# Notebook: a nanobody against an anti-sigma factor antagonist

The target was an anti-sigma factor antagonist from Bacteroidota, possibly one domain of the full protein.

Target sequence: MIDYFILNGETTTISLSGRLLSDNDLQAVSAEVEKLKNWKVILDLKDLSYINSSGIAFLVRILTRSRVNGGDTVICKVNSSLQKLFDITKMQDVFKIYDNQEDAIAHFK

Starting nanobody, numbered sequentially like the target: QVQLVESGGGLVQAGGSLRLSCAASGYISSFSNIGWFRQAPGKEREGVAAMFIRTGRLLYADSVKGRFTISRDKGKNTVYLQMDSLKPEDTATYYCAANRVPSDGTIEWHWGQGTQVTVSS

Predicted structure:
């Protein structure tokens, strides 16, 4: 089950918590993404404990949507449990990934 | 049926402080997260601060980081927003809101009525 919160400002931070696995998880977060007005997006993954291939494809869809709307999507705070999966799937080739929120925000300045 | 009631708004000089309270009529532990939103006239509603209930993690919008603090009374169904170093741009109606993400993915948001915060220069 996924939990999320969206903070709007100069950037949009989408904080994910729990597991991003099922179509229901994806649909809940997708509904919020469809409402975005500010496409300078930061995905905060600190509390994301697990993600599967469908979840990864969804994150890439957010990136595509942000770029189509003149913005971008970056990731911050990938925890150690997800780091190996991100290495295997080459997520660093798709996203700029930062250790902290401050560096992620600086990407958009 | 859970109801959220905000209180603590008012008029304050720039640089001043206010403490907002959000009292819940049901169990806050039944939500996935709870937080504060604000809406100034002519602007879209924006998230200000939030708490993930399961982990206790706190989240803040960049514009309020270091000035605002969200907290929860463990023995009560009450969430607080301490607002320090207030600026005129913090003027807005502040809403308490909580959500639950059921297994079917339907978003279930519960909103308070709002409390006005006005910061004069």
């Amino acid at each position: 089950m996924i939990d999320y919160f969206i903070l709007n400002g100069e950037t949009t931070t989408i904080s994910l918590s729990g597991r991003l696995l099922s179509d229901n998880d994806l649909q809940a977060v997708s509904a919020e993404v469809e409402k975005l007005k500010n496409w300078k997006v930061i995905l905060d993954l600190k509390d994301l404990s697990y993600i599967n291939s469908s979840g990864i494809a969804f994150l890439v869809r957010i990136l595509t949507r942000s770029r189509v709307n003149g913005g971008d999507t970056v990731i911050c705070k990938v925890n150690s449990s997800l780091q190996k999966l991100f290495d295997i799937t080459k997520m660093q080739d798709v996203f700029k990934i930062y250790d902290n929120q401050e560096d992620a925000i600086a990407h958009f300045k | 049926q859970v109801q959220l009631v905000e209180s603590g708004g008012g008029l304050v000089q720039a640089g001043g402080s206010l403490r907002l309270s959000c009292a819940a009529s049901g169990y806050i532990s039944s939500f996935s997260n709870i937080g504060w939103f604000r809406q100034a006239p002519g602007k879209e509603r924006e998230g200000v601060a939030a708490m993930f209930i399961r982990t206790g993690r706190l989240l803040y919008a960049d514009s309020v980081k270091g000035r605002f603090t969200i907290s929860r009374d463990k023995g009560k169904n009450t969430v607080y927003l301490q607002m320090d170093s207030l600026k005129p741009e913090d003027t807005a109606t502040y809403y308490c809101a909580a959500n639950r993400v059921p297994s079917d993915g339907t978003i279930e948001w519960h909103w308070g009525q709002g409390t006005q915060v006005t910061v004069s220069s």

Everything below is computed: a structure prediction model's score for the interface, not a laboratory assay, decided whether each swap counted as better or worse.

## CDR3 beside Asn24

Round 1 was Ser103→Arg, in the binder's CDR3. The parent's Ser103 made a hydrogen bond through its backbone to the target's Asn24. For the Arg variant, the predicted strength of binding shrank sharply, and the parent stayed as it was. The model could not settle on a placement for the new side chain, so there were no reliable contacts to read. A long, charged group may simply have suited this spot poorly.

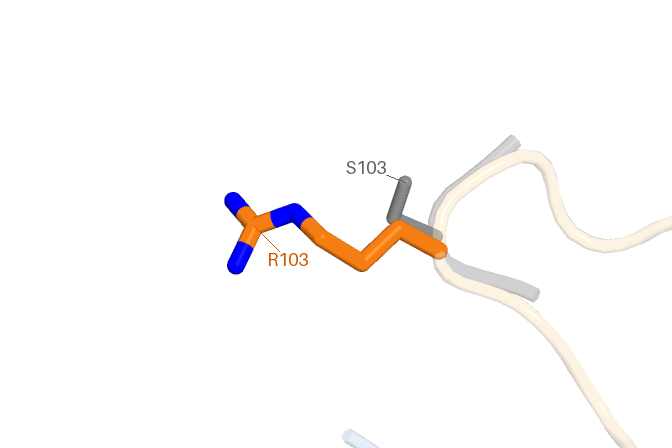
Close-up of Ser103→Arg, with the old side chain in gray and the new one in orange; no target residue is close enough to be drawn in blue. Throughout, dashed lines are the polar contacts of just the one model drawn; the text counts only contacts that most of the models share.

## CDR1 and CDR3 along the Asp3–Phe5 strand

Round 2 was Asn33→Ser, in CDR1. Asn33 hydrogen-bonded to the target's Asp3 and to the backbone of its Tyr4, and rested against its Phe5. In the Ser variant, the predicted interaction with the target was strengthened, and Ser33 was carried forward. Ser33 kept the Tyr4 and Phe5 contacts but lost the bond to Asp3. Binder residues Ser32 and Arg54 now reached Asp3 instead, by a hydrogen bond and a salt bridge. The smaller side chain may have left them room.

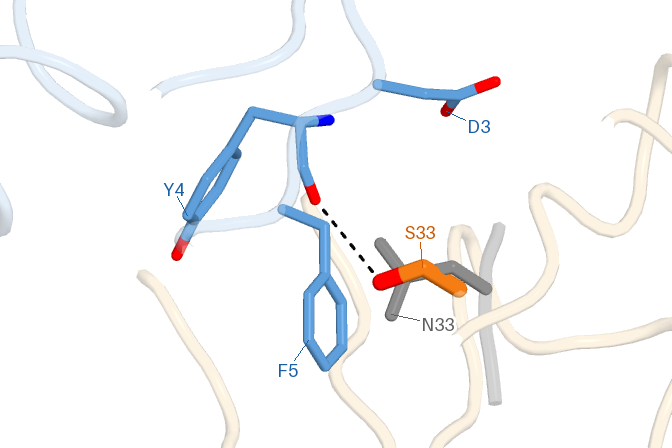
Close-up of Asn33→Ser with target residues Asp3, Tyr4 and Phe5.

Round 3 was Trp109→Arg, near the end of CDR3. Trp109 lay against the target's Phe5. The call for this swap was binding up, by a large predicted margin, and Arg109 joined Ser33 in the parent. Arg109 itself only grazed Tyr4 and Phe5. Elsewhere, Ser33 gained hydrogen bonds to Asp3 through both backbone and side chain, and the binder's Glu46 came against the target's Asn8. Arg109's own contacts do not explain so large a gain; relief from a bulky aromatic group is one possibility.

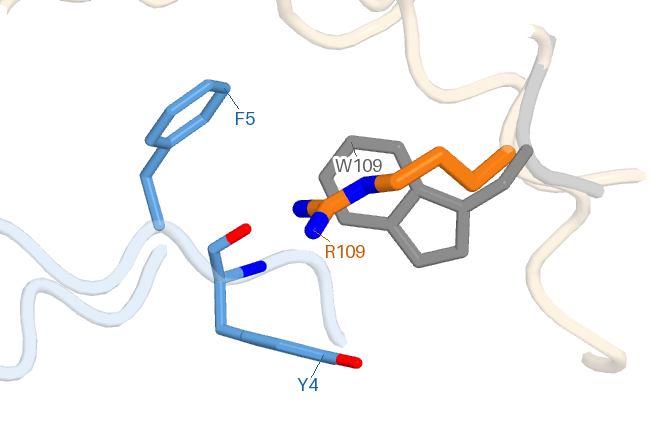
Close-up of Trp109→Arg, the old binder laid onto the new pose, with target residues Tyr4 and Phe5.

Round 4 combined Ser33→Asn in CDR1 with Asn99→Arg in CDR3. Ser33 held Asp3 by the two hydrogen bonds just described and touched Phe5; Asn99 hydrogen-bonded to Asp3 and to the backbone of Tyr4. Relative to the parent, the pair was predicted to be detrimental to binding, so neither swap was kept. Arg99 formed a salt bridge with Asp3, and Asn33 bonded to Asp3 and the Tyr4 backbone. However, the binder's Asp62 lost contacts with the target's Gly9 and Glu10. One new salt bridge may not have repaid such losses, and the two swaps cannot be judged separately.

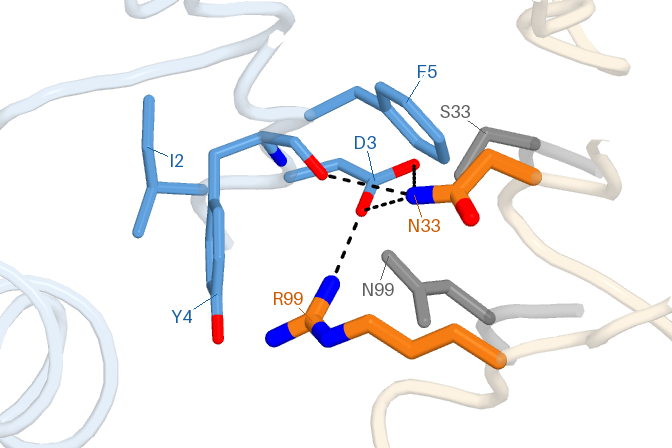
Close-up of Asn99→Arg and Ser33→Asn with target residues Ile2, Asp3, Tyr4 and Phe5.

Round 5 was Ile34→His, in CDR1. Ile34 made only marginal contact with the target's Phe5. With His34 in place, the binder was predicted to bind the target equally well; the parent was retained. His34 touched Phe5 just as lightly. Small gains around the binder's Phe52 and Arg109 accompanied small losses around Ser32, Ser33 and Leu59. A side chain so little involved with the target probably had little to change.

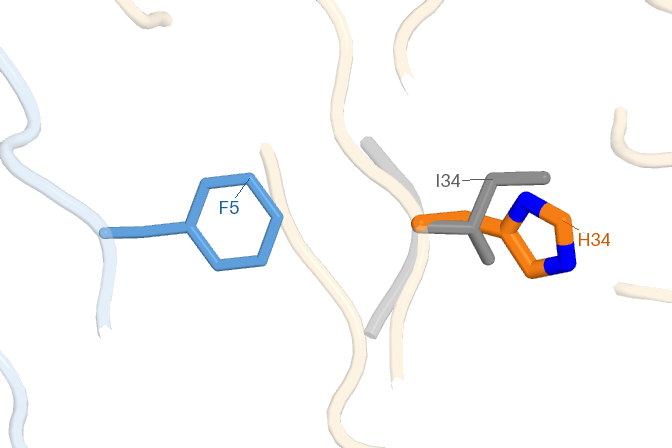
Close-up of Ile34→His with target residue Phe5.

## CDR2 and CDR1 across the strands

Round 6 was Leu59→Arg, in CDR2. Leu59 sat against the target's Leu7 and Ser15. For the Arg variant, the predicted strength of binding shrank, and Leu59 stayed. Arg59 formed salt bridges with the target's Asp44 and Asp47, but it also lay near the like-charged Lys77, and the binder's Arg57 lost its own salt bridge with Asp44. The new arginine probably competed with Arg57 for the same acidic partners.

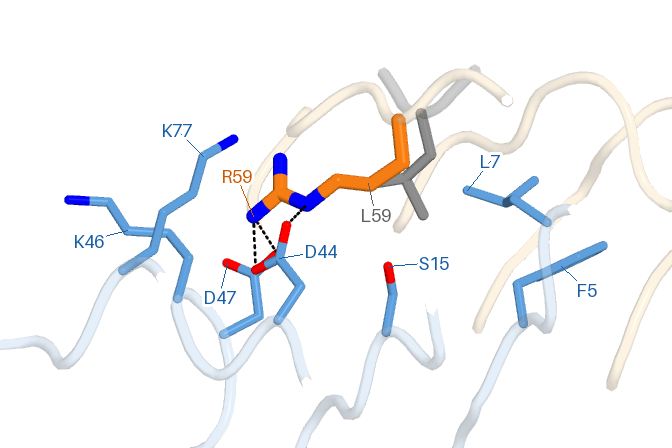
Close-up of Leu59→Arg with target residues Phe5, Leu7, Ser15, Asp44, Lys46, Asp47 and Lys77.

Round 7 combined Ser32→Val in CDR1 with Ser103→Asn in CDR3. Ser32 hydrogen-bonded to the target's Asp3, while Ser103 now only brushed Met1. In the double variant, the predicted interaction with the target was greatly weakened, and the parent was unchanged. Val32 touched Met1 and Asp3 but could not replace the side-chain hydrogen bond; Asn103 had no steady contact. The binder's Gly47 also lost its backbone bonds to the target's Asn8. Losing polar contact at Asp3 may have contributed, though the pairing leaves each swap's share unknown.

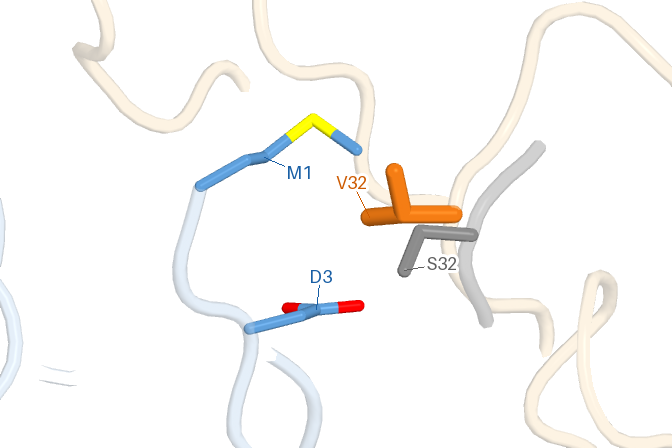
Close-up of Ser32→Val with target residues Met1 and Asp3.

Round 8 was Leu59→Phe, in CDR2, again replacing the leucine that sat against the target's Leu7 and Ser15. The call for this swap was binding down, by a large predicted margin, and Leu59 remained in the parent. Phe59 kept Ser15 but lost Leu7. Farther away, Gly47 again lost its bonds to Asn8, and Glu46 lost its contact there too. The larger ring may have disturbed the fit of the neighboring framework.

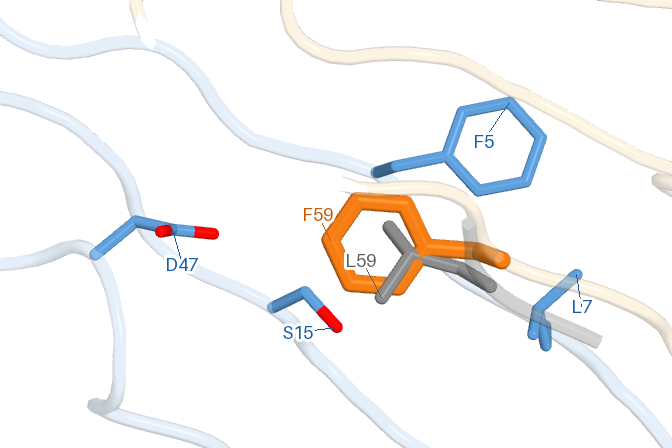
Close-up of Leu59→Phe with target residues Phe5, Leu7, Ser15 and Asp47.

## The end of CDR3 and the Phe52 contact

Round 9 combined Gly105→Lys and Arg109→Ile, both in CDR3. Gly105 grazed the target's Met1 and Asp25; Arg109 grazed Tyr4 and Phe5. Relative to the parent, the pair was predicted to be strongly detrimental to binding, and neither swap was kept. Neither new side chain could be placed reliably. Loss of arginine's charge may have mattered, but the added lysine prevents a clean reading.

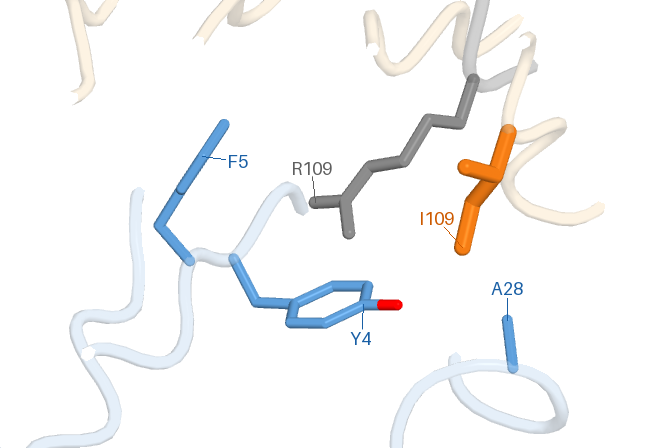
Close-up of Arg109→Ile with target residues Tyr4, Phe5 and Ala28.

Round 10 was Phe52→Ile, in CDR2. Phe52 spread across the target's Ser15, Leu16, Ser17 and Asp47. With Ile52, the binder was predicted to bind the target much worse, so Phe52 stayed. The new side chain had no dependable placement. Isoleucine is greasy but lacks the aromatic ring, which probably provided the broad contact here.

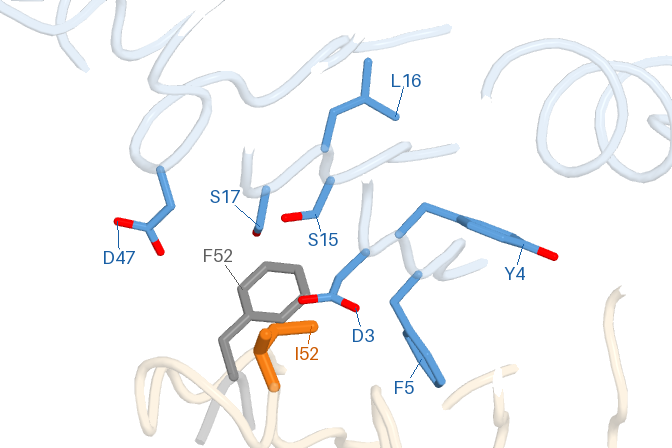
Close-up of Phe52→Ile with target residues Asp3, Tyr4, Phe5, Ser15, Leu16, Ser17 and Asp47.

## CDR3 near Met1 and Asn24

Round 11 combined Val101→Leu and Ser103→Phe, both in CDR3. Val101 lay against the target's Met1, Ile2 and Asp3, and Ser103 brushed Met1. For this variant, the predicted strength of binding persisted, and the parent was retained. Leu101 touched the same three residues, and Phe103 still only brushed Met1. Valine and leucine are both greasy, which likely helped preserve that patch.

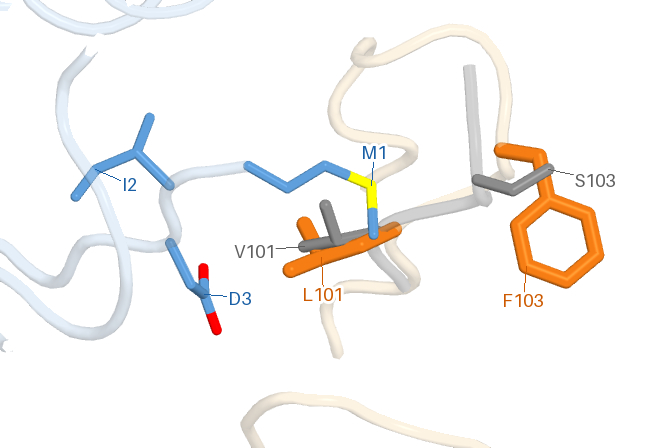
Close-up of Val101→Leu and Ser103→Phe with target residues Met1, Ile2 and Asp3.

Round 12 was Thr106→Lys, in CDR3. Thr106 made slight contact with the target's Asn24. In the Lys variant, the predicted interaction with the target was preserved, and the parent again stayed. Lys106 touched Asn24 no more firmly. The added charge apparently found no strong partner or penalty.

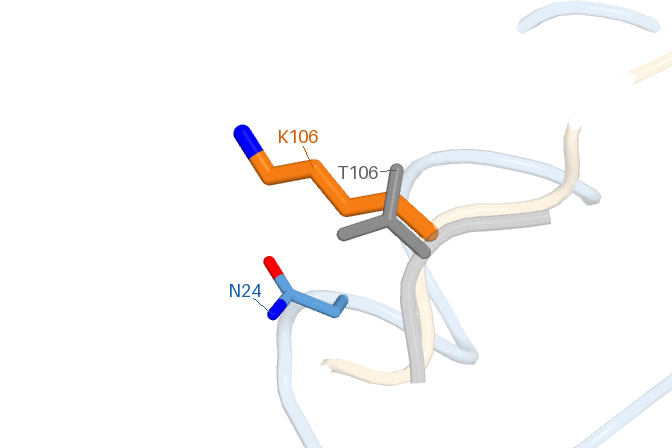
Close-up of Thr106→Lys with target residue Asn24.

## CDR2 and CDR1 revisited

Round 13 was Phe52→Leu, in CDR2, at the aromatic residue spanning the target's Ser15, Leu16, Ser17 and Asp47. The call for this swap was binding down, by a large predicted margin, and Phe52 was retained. Leu52 could not be placed with confidence. As with isoleucine, greasiness without an aromatic ring seemed insufficient.

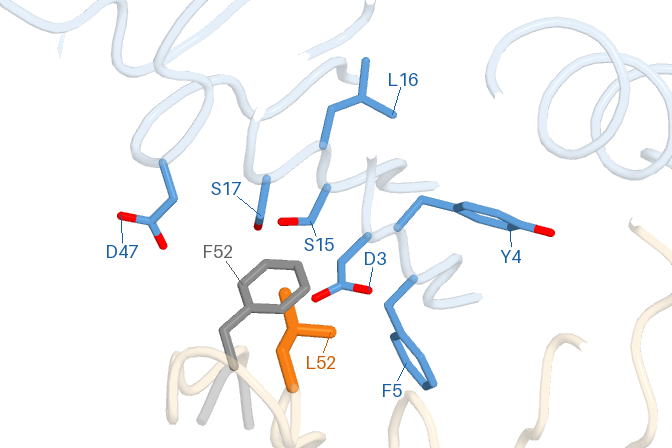
Close-up of Phe52→Leu with target residues Asp3, Tyr4, Phe5, Ser15, Leu16, Ser17 and Asp47.

Round 14 combined Ser32→His in CDR1 with Leu59→Ile in CDR2. Ser32 hydrogen-bonded to the target's Asp3; Leu59 touched Leu7 and Ser15. Relative to the parent, the pair was predicted to be detrimental to binding, and both original residues stayed. His32 only grazed Asp3, while Ile59 kept Leu7 but lost Ser15. Ser33's backbone bond to Asp3 also disappeared. Weaker polar contact at Asp3 may have contributed, but the separate effects remain unresolved.

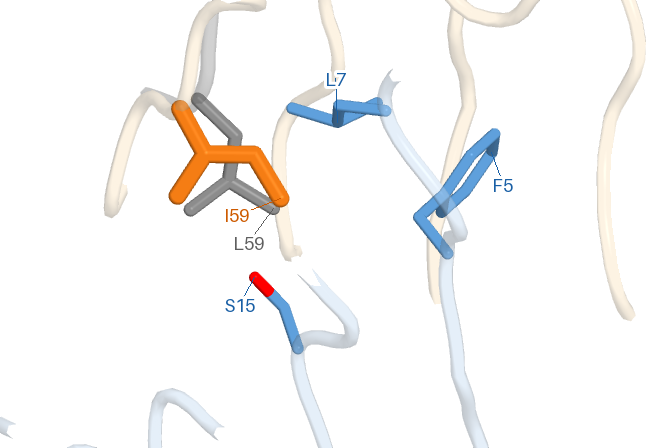
Close-up of Leu59→Ile with target residues Phe5, Leu7 and Ser15.

## Position 109 and the loop edges

Round 15 was Arg109→Ser, in CDR3, where arginine grazed the target's Tyr4 and Phe5. With Ser109, the binder was predicted to bind the target much worse, so Arg109 stayed. Serine's placement was unreliable. It is shorter and uncharged, and either difference could have mattered.

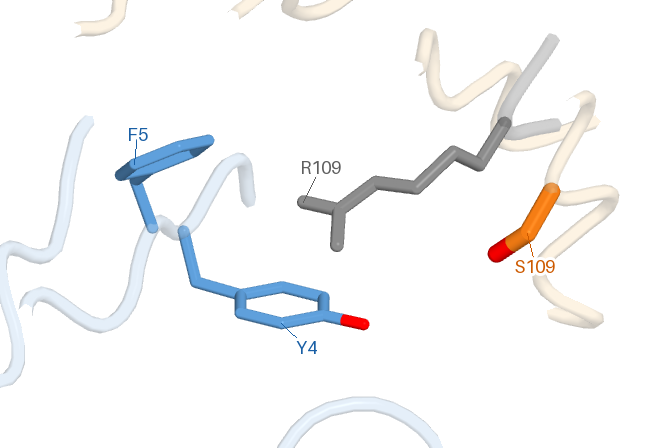
Close-up of Arg109→Ser with target residues Tyr4 and Phe5.

Round 16 combined Thr55→Val in CDR2 with Pro102→Tyr in CDR3. Thr55 hydrogen-bonded to the target's Asp47; Pro102 brushed Met1. For this variant, the predicted strength of binding grew, and both swaps entered the parent. Val55 lost the hydrogen bond, and Tyr102 still only brushed Met1. Elsewhere, Arg109 gained a salt bridge with the target's Glu32, and Ile107 reached Ala28. That pairing of opposite charges may have helped, but the gain cannot be assigned to either swap.

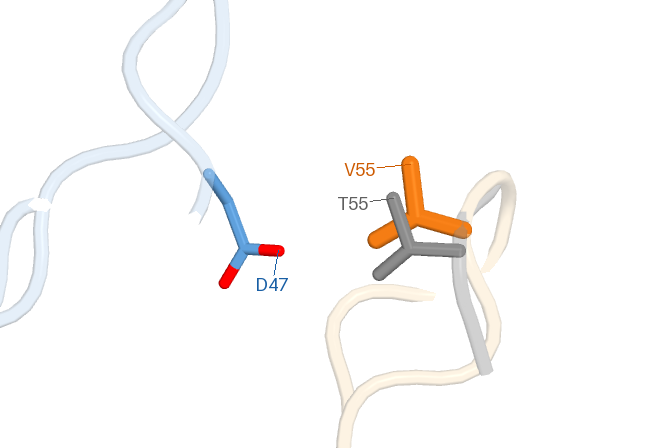
Close-up of Thr55→Val with target residue Asp47.

## The final interface

The overall best was the round 16 design, carrying Asn33→Ser, Trp109→Arg, Thr55→Val and Pro102→Tyr. It was predicted to be far better than the start.

Final nanobody: QVQLVESGGGLVQAGGSLRLSCAASGYISSFSSIGWFRQAPGKEREGVAAMFIRVGRLLYADSVKGRFTISRDKGKNTVYLQMDSLKPEDTATYYCAANRVYSDGTIERHWGQGTQVTVSS

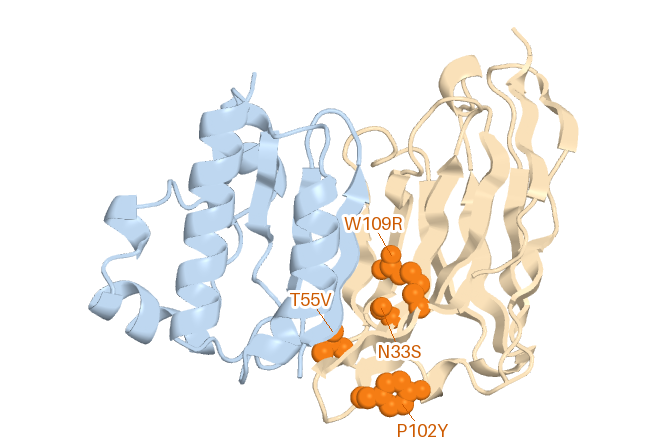
The whole final complex, with the target in pale blue, the binder in pale orange, and the side chains that differ from the start as orange spheres.

## What this target wants from a binder

The predictions favor small, polar side chains in CDR1 facing the target's Asp3. Ser33 improved on Asn33, and Ser32 supplied a hydrogen bond that Val and His did not, although both of those replacements came with other swaps. Asn99 adds polar contacts to Asp3 and Tyr4; its replacement by Arg was tested only alongside a change at position 33.

In CDR2, position 52 calls for an aromatic side chain: Phe outperformed both Ile and Leu. Position 59 favors Leu over Arg or Phe, while the case against Ile is less certain because it was paired with Ser32→His. Arg57 suits the acidic Asp44 and Asp47, though it was never varied. Adding another positive charge nearby should be approached cautiously.

In CDR3, position 109 favors Arg over Trp and Ser, and probably over Ile, which was tested only in a pair. Its salt bridge with Glu32 appeared only in the final design, so it cannot explain the earlier gain. A greasy residue at 101 suits the Met1–Asp3 patch. Position 103 tolerated Phe alongside Leu101, but Arg was unfavorable in the starting design. The predictions also favor preserving Gly47's backbone bonds to Asn8, which were lost in two of the large setbacks.